# Reshaping a helical minibinder against clytin

The target was clytin, a photoprotein from the jellyfish Clytia gregaria: VKLRPNFDNPKWVNRHKFMFNFLDINGDGKITLDEIVSKASDDICAKLGATPEQTKRHQDAVEAFFKKIGMDYGKEVEFPAFVDGWKELANYDLKLWSQNKKSLIRDWGEAVFDIFDKDGSGSISLDEWKAYGRISGICSSDEDAEKTFKHCDLDNSGKLDVDEMTRQHLGFWYTLDPNADGLYGNFVP

The starting design was a 66-residue minibinder: MYKEIIKILDEIEIEILKIYHELFKRGGKEDLALAAVYSSLYRKMRRLYSIVEKLLEAEEEAEEEQ

Folding the sequences together gives this model.
């Protein structure tokens, strides 16, 4: 599957506008890396029962991801700069992907999967994905979490693996691949 | 020198997270209030860590040019 940026499509911009508004918890039109890191480590990881080491691993991945977007500690970012930063991130990650190197979005996904992966299989169950969706807020319902699972579980194994999830996320967030549409059900347009 | 500082910061981060997760697990009102204090401290630690990483990267680039 070819992964090519589609930054001119208004659907791509609208999708990232939704994400910006999701991250803008207080609704003041500004987001900071400080807020994202606090939510990712202090709230999500603790609620999922992650170890301190898993939390730090997750925090490192989240920080690298959003720094590539152009965020930093103490820096207020508004939507125009946020969406321009997503273009930079997408180009960076797609280049790594083309070179068979680990993208930032892959590394973040691995950190999430590591929290659940007690047996080292590199995959997670539907129930674990539902828990992540509820705690992170990225899925509005268990039904939307189930759509993600069905979308990514192409071999009907009953498990999500990080390779499949990464490929779907590249299509959804970076290239606007129609085959990735509906990755998060009706929650993220 | 910056690598040694990063190692110390890594250790401090883990200790803060240990305390935060324990307080969060206990879940009482006072525990969660104290957890918020450790969350704030952790955010400051992440800022410091980020500054030191930038200093290390600049040092390594300068050494490569020589």
């Amino acid at each position: 599957v070819k992964l090519r940026p589609n930054f001119d499509n208004p659907k791509w911009v609208n999708r990232h506008k939704f994400m910006f508004n999701f991250l803008d918890i207080n609704g003041d039109g500004k987001i900071t890396l400080d807020e994202i890191v606090s939510k990712a480590s202090d709230d999500i990881c603790a609620k999922l029962g992650a170890t301190p080491e898993q939390t730090k691993r997750h925090q490192d991945a989240v920080e690298a991801f959003f720094k590539k977007i152009g965020m930093d500690y103490g820096k207020e970012v508004e939507f125009p700069a946020f969406v321009d930063g997503w273009k930079e991130l997408a180009n960076y990650d797609l280049k790594l992907w083309s070179q068979n190197k680990k993208s930032l979005i892959r590394d973040w996904g691995e950190a999430v999967f590591d929290i659940f992966d007690k047996d080292g299989s590199g995959s997670i169950s539907l129930d674990e994905w539902k828990a992540y969706g509820r705690i992170s807020g990225i899925c509005s319902s268990d039904e939307d979490a189930e759509k993600t699972f069905k979308h990514c579980d192409l071999d009907n194994s009953g498990k999500l693996d990080v390779d499949e999830m990464t490929r779907q996320h590249l299509g959804f967030w970076y290239t606007l691949d129609p085959n990735a549409d509906g990755l998060y059900g009706n929650f993220v347009p | 020198m910056y690598k040694e500082i990063i190692k110390i910061l890594d250790e401090i981060e883990i200790e803060i997270l240990k305390i935060y997760h324990e307080l969060f697990k206990r879940g009482g009102k006072e525990d969660l209030a104290l957890a918020a204090v450790y969350s704030s401290l952790y955010r400051k630690m992440r800022r410091l860590y980020s500054i030191v990483e930038k200093l290390l990267e600049a040092e390594e680039e300068a050494e490569e040019e020589q």

The site on clytin was mostly helical. It combined small nonpolar surfaces at A46 and P52 with acidic D42, D60 and E63, basic K56 and K67, and a loop bearing D72 and Y73.

None of these binders was made or tested; all structures and outcomes were computed. Each candidate was built from the running best and compared with it, beginning with the starting design, which had no reliable placement on clytin.

## 1. I14L + S39A

The predicted effect of I14L + S39A on binding was unfavorable. The replacements moved a side-chain branch in the binder's first helix and removed a hydroxyl from its second. Neither version docked convincingly, so contacts could not explain the decline.

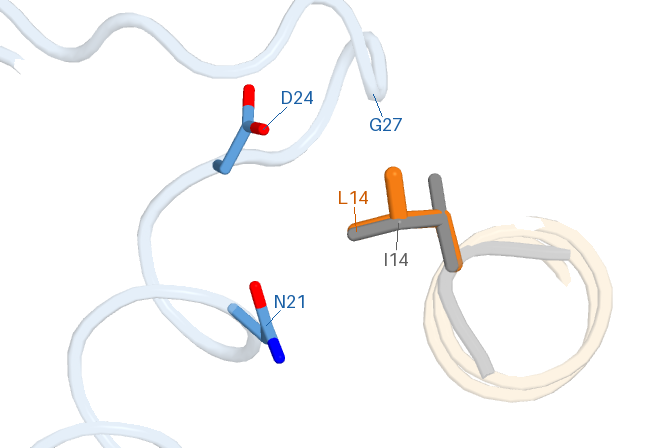
I14L with the old binder overlaid on the new pose, showing the old side chain in gray, the new in orange, and clytin's N21, D24 and G27 in blue. In every panel, a dashed line is a polar contact in that particular model; some don't hold up in repeat predictions, and the text doesn't count them.

## 2. K18W + Y20D

The computed binding outlook for K18W + Y20D was negative. The first helix traded a positive charge for a bulky ring, and another ring for an acid. The binder's placement stayed uncertain, and the pair was dropped.

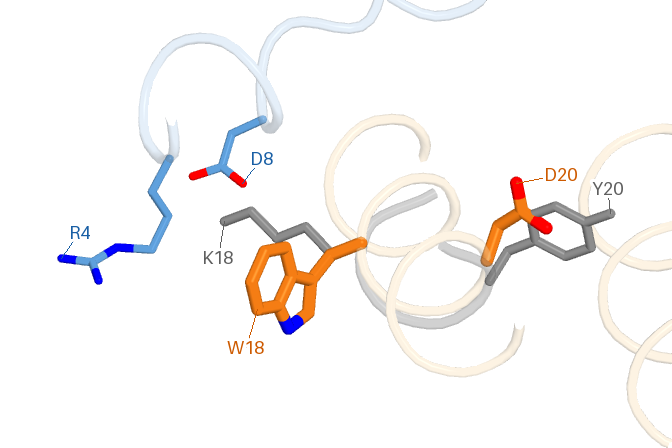
K18W + Y20D overlaid on the new pose, with clytin's R4 and D8.

## 3. I14D + H21L

For I14D + H21L, modelled binding deteriorated. Aspartate generally suits a helix poorly, and leucine removed histidine's capacity to hydrogen bond, but without a dependable pose neither could be blamed.

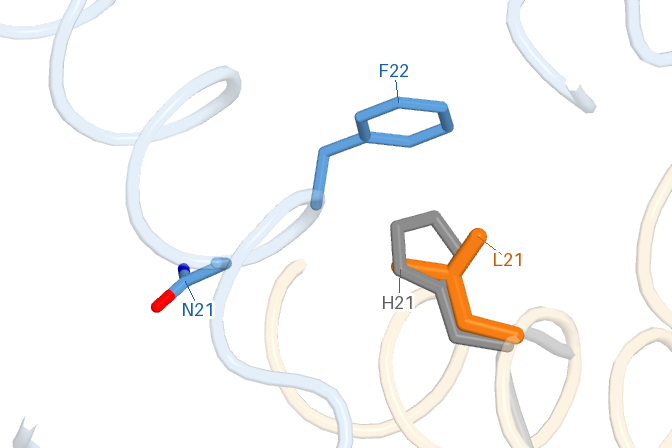
H21L overlaid on the new pose, with clytin's N21 and F22.

## 4. L17M + H21V

Binding after L17M + H21V was predicted to be weaker. The first helix received a flexible methionine and a short, branched valine, and the binder still found no definite site.

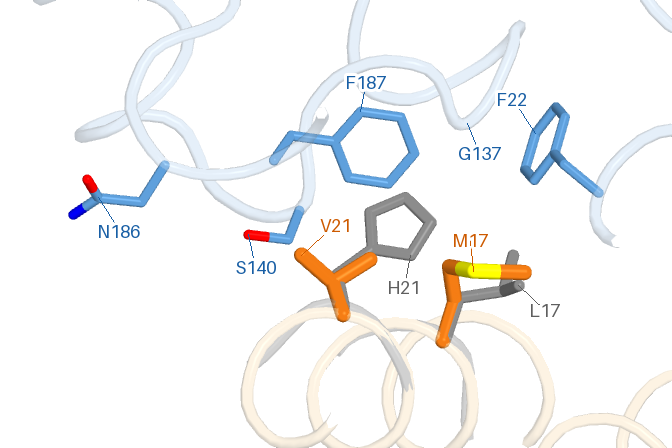
L17M + H21V overlaid on the new pose, with clytin's F22, S140 and F187.

## 5. S39A + Y42N

With S39A + Y42N, computed binding held roughly steady against the running best. The second helix lost a serine hydroxyl and exchanged an aromatic ring for a small amide. The pose remained unresolved, and the starting design stayed.

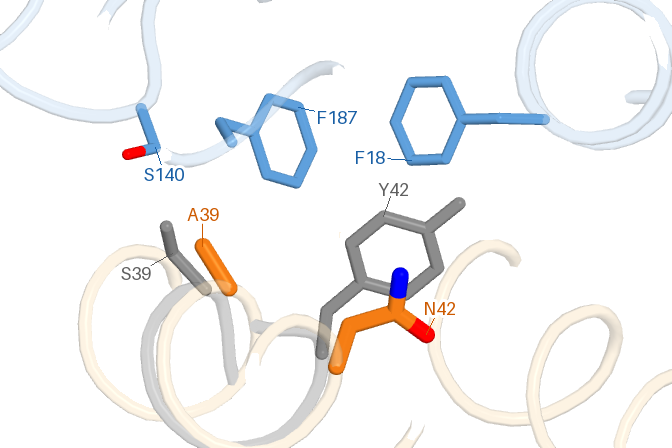
S39A + Y42N overlaid on the new pose, with clytin's F18, S140 and F187.

## 6. Y20I + S39A

The predicted interface for Y20I + S39A was about as good as that of the running best. Both replacements left purely nonpolar side chains, without settling where the binder sat. Neither was kept.

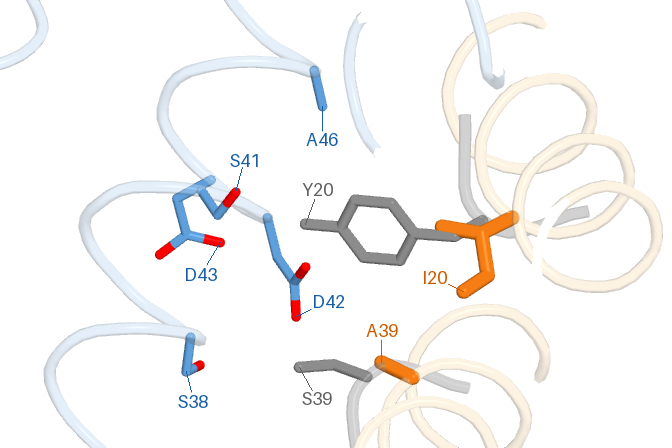
Y20I + S39A with clytin's S38, S41, D42, D43 and A46.

## 7. H21D + F24A

H21D + F24A had an unfavorable effect on predicted binding. Adding an acid and removing a phenyl ring made this end of the first helix smaller and more polar, though no trustworthy contacts linked that to the result.

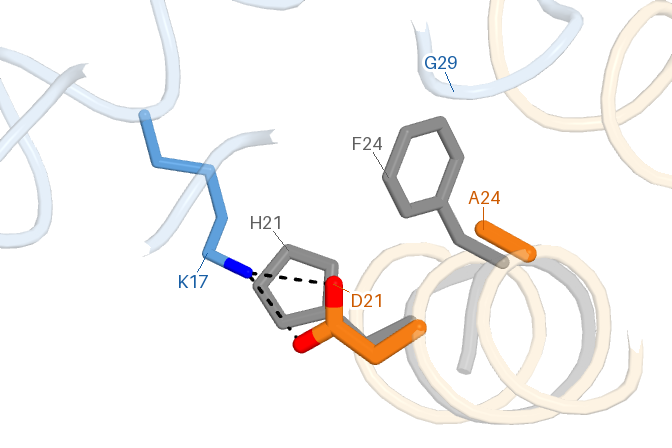
H21D + F24A overlaid on the new pose, with clytin's K17 and G29.

## 8. F24W + Y49D

For F24W + Y49D, the modelled binding outlook was negative. One binder helix gained a larger aromatic group while the other lost one to an acid. Docking was again too uncertain to suggest a cause.

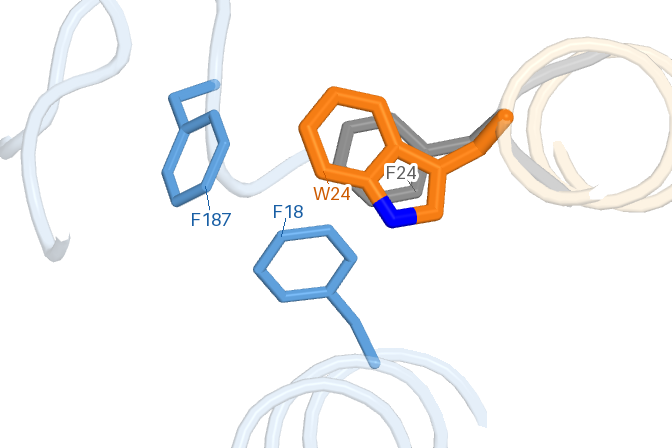
F24W overlaid on the new pose, with clytin's F18 and F187.

## 9. I14L + H21M

With I14L + H21M, binding was expected to persist almost unchanged. Leucine and methionine are both nonpolar and comfortable in helices, but they brought no clear pose and were not retained.

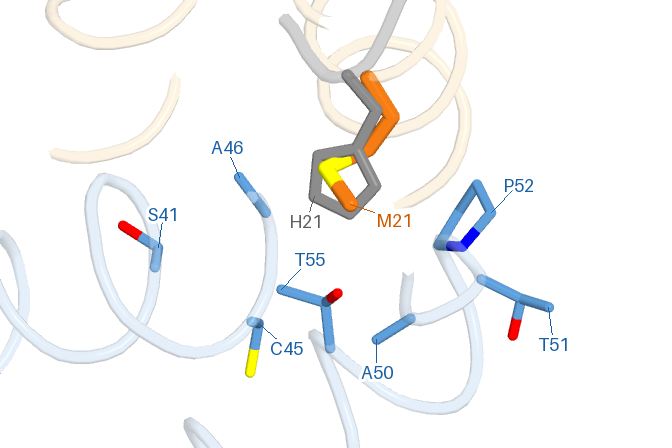
H21M with clytin's A46, P52 and T55.

## 10. L9I + H21Y

Predicted binding after L9I + H21Y was about the same. The first helix swapped a leucine for its isomer and a histidine for a larger ring. Placement remained doubtful, and the starting design was still the running best.

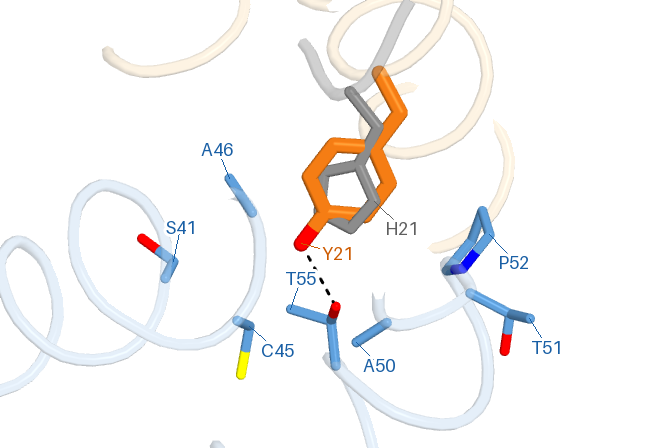
H21Y with clytin's A46, P52 and T55.

## 11. R46L + S50F

R46L + S50F lowered computed binding relative to the running best. Two hydrogen-bonding side chains on the second helix became hydrophobic. Their polar groups may have mattered, but neither structure was reliable enough to show how.

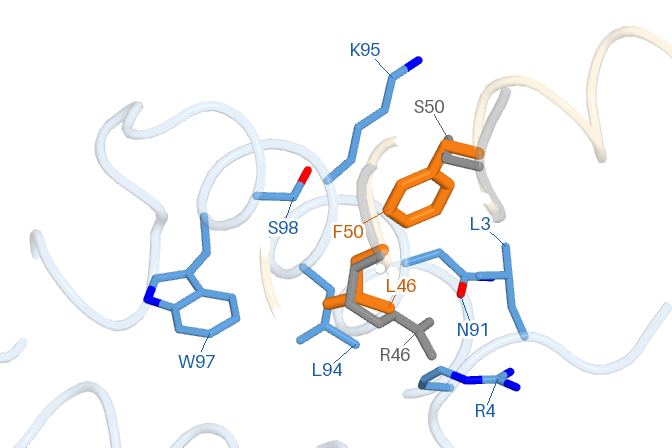
R46L + S50F overlaid on the new pose, with clytin's L94, K95 and W97.

## 12. F24R + Y42N

The predicted interface for F24R + Y42N surpassed that of the running best, and both replacements were carried forward.

The binder now had a credible pose. On its first helix, R24 hydrogen bonded to the backbone of clytin's D42; on its second, N42 hydrogen bonded to clytin's Q59. Polar side chains plausibly suited this surface better than two aromatic rings. Y42N had brought no gain alongside S39A, which hinted at a role for the arginine, but F24R was never tried alone.

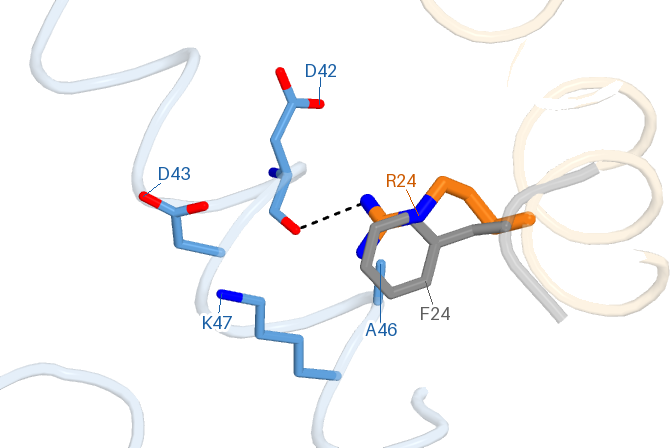
F24R with clytin's D42, D43, A46 and K47.

## 13. E13I + Y20M

The computed effect of E13I + Y20M on binding was favorable, making this the running best.

The binder's E13 had rested against clytin's K56 and formed a salt bridge with it, but also lay near the target's negatively charged D60. Isoleucine preserved the packing while giving up both the attraction and the likely repulsion.

The binder's Y20 had packed against and hydrogen bonded to clytin's D42, which M20 only grazed. The binder's R24 gained a salt bridge to that aspartate, perhaps because the ring no longer occupied it. Elsewhere, the binder's H21 lost contact with clytin's A46 and its hydrogen bond to T55, while binder R46 was no longer close to the positive target K56. Better charge pairing may have outweighed the losses, though neither replacement could be credited separately.

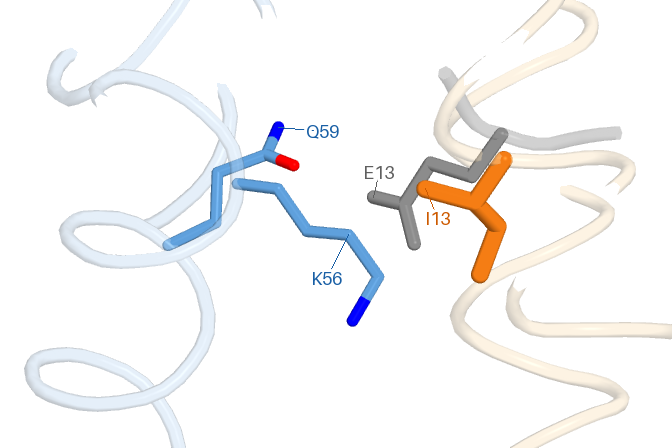
E13I with clytin's K56 and Q59.

## 14. S39A + Y49R

The predicted binding outlook for S39A + Y49R was positive, and the pair joined the running best.

The contacts did not explain why. The binder's S39 had hydrogen bonded to clytin's D42, whereas A39 merely brushed it. Binder Y49 had lacked a consistent partner, and R49 put a positive charge near clytin's K56. The binder's I14 also lost its packing against target P52. S39A had appeared in three earlier pairs without a gain, so its partner or the changed background may have mattered.

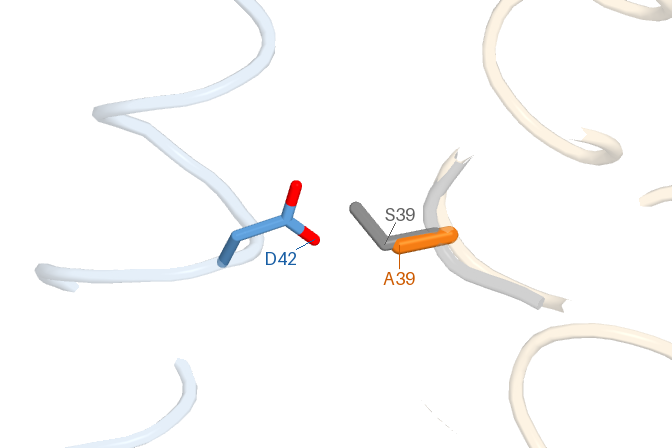
S39A with clytin's D42.

## 15. L17W + H21Y

For L17W + H21Y, modelled binding deteriorated sharply, and the running best stood.

The binder's L17 had nestled against clytin's P52, T55 and K56. Tryptophan kept the first two, reached S41 and hydrogen bonded to Q59, but left K56. Binder Y21 lay against P52, as histidine had.

Three binder arginines lost interactions with the target: R24 its packing against A46, R43 its salt bridge to D42, and R46 its hydrogen bond to Q59. A new salt bridge from binder R47 to clytin's D34 evidently did not compensate. The larger rings may have shifted the whole interface.

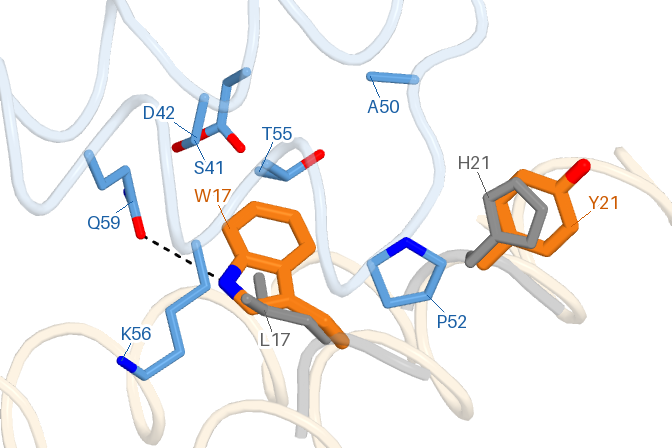
L17W + H21Y with clytin's S41, P52, T55, K56 and Q59.

## 16. H21L + S50H

Binding after H21L + S50H was predicted to be weaker, so both were set aside.

Leucine kept H21's contact with clytin's P52 and added A46, and the binder's I14, L17 and M20 gained packing too. However, binder R24 lost both A46 and its salt bridge to target D42.

The binder's S50 had hydrogen bonded to clytin's K67 and D72 while resting against Y73; histidine engaged only K67. The extra packing seemed a poor exchange for the salt bridge and the hold on the loop.

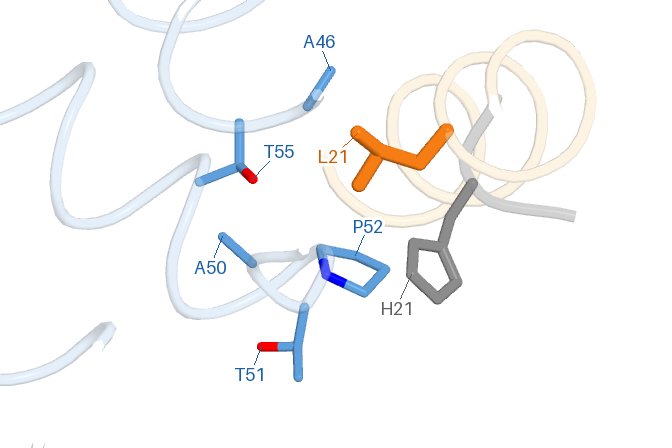
H21L with clytin's A46, P52 and T55.

## 17. L17S + N42S

With L17S + N42S, computed binding fell below that of the running best, which was retained.

The binder's S17 still touched clytin's P52 and hydrogen bonded to its backbone, but lacked leucine's reach to T55 and K56. Binder N42 by then only skimmed target Q59, and S42 had no lasting contact. On the binder, R43 switched its salt bridge from clytin's D42 to D34, and R46 lost its hydrogen bond to clytin's Y73. These losses probably outweighed binder I14 regaining P52 and binder R49 moving clear of K56.

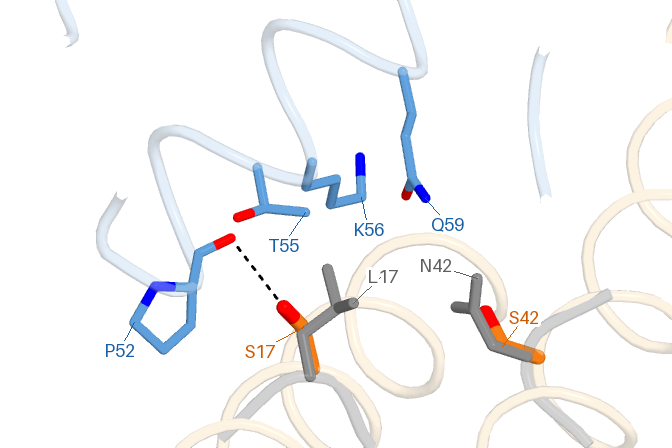
L17S + N42S with clytin's P52, T55, K56 and Q59.

## What clytin asked of a binder

Candidate 14 was the best overall, carrying E13I + Y20M + F24R + S39A + Y42N + Y49R: MYKEIIKILDEIIIEILKIMHELRKRGGKEDLALAAVYASLNRKMRRLRSIVEKLLEAEEEAEEEQ

It was predicted to be far better than the start, with moderate confidence in its interface.

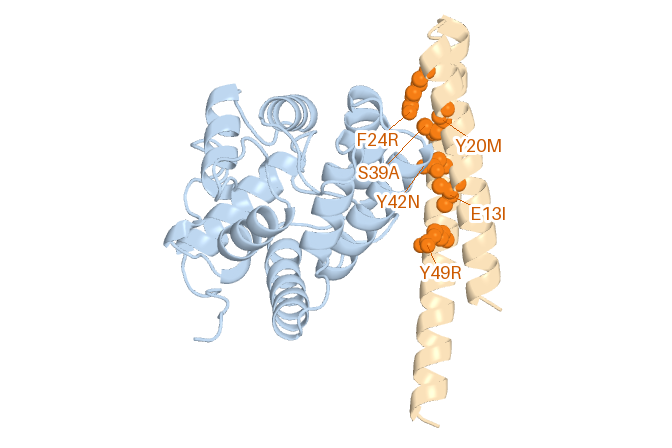
The final complex, with clytin in pale blue, the binder in pale orange, and side chains that differ from the start as orange spheres.

The predictions favored medium-sized nonpolar side chains at binder positions 13, 14 and 17, against clytin's P52 to K56 stretch, with leucine at 17. Beside them, binder D10 paired with target K56, and binder K18 and H21 rested on P52.

Around that patch, they favored complementary polar groups. Binder R24 and R43 paired with clytin's D42, while binder R46 bridged to D60 and E63 and hydrogen bonded to Q59 and Y73. A small serine at binder position 50 engaged clytin's K67, D72 and Y73, supported by salt bridges from binder E53 to K67 and binder K54 to D72.

Because replacements always came in pairs, the cautions were tentative. The predictions disfavored very large or very small residues at binder position 17, bulky rings at 50, and extra packing gained at the expense of arginine salt bridges to clytin's D42.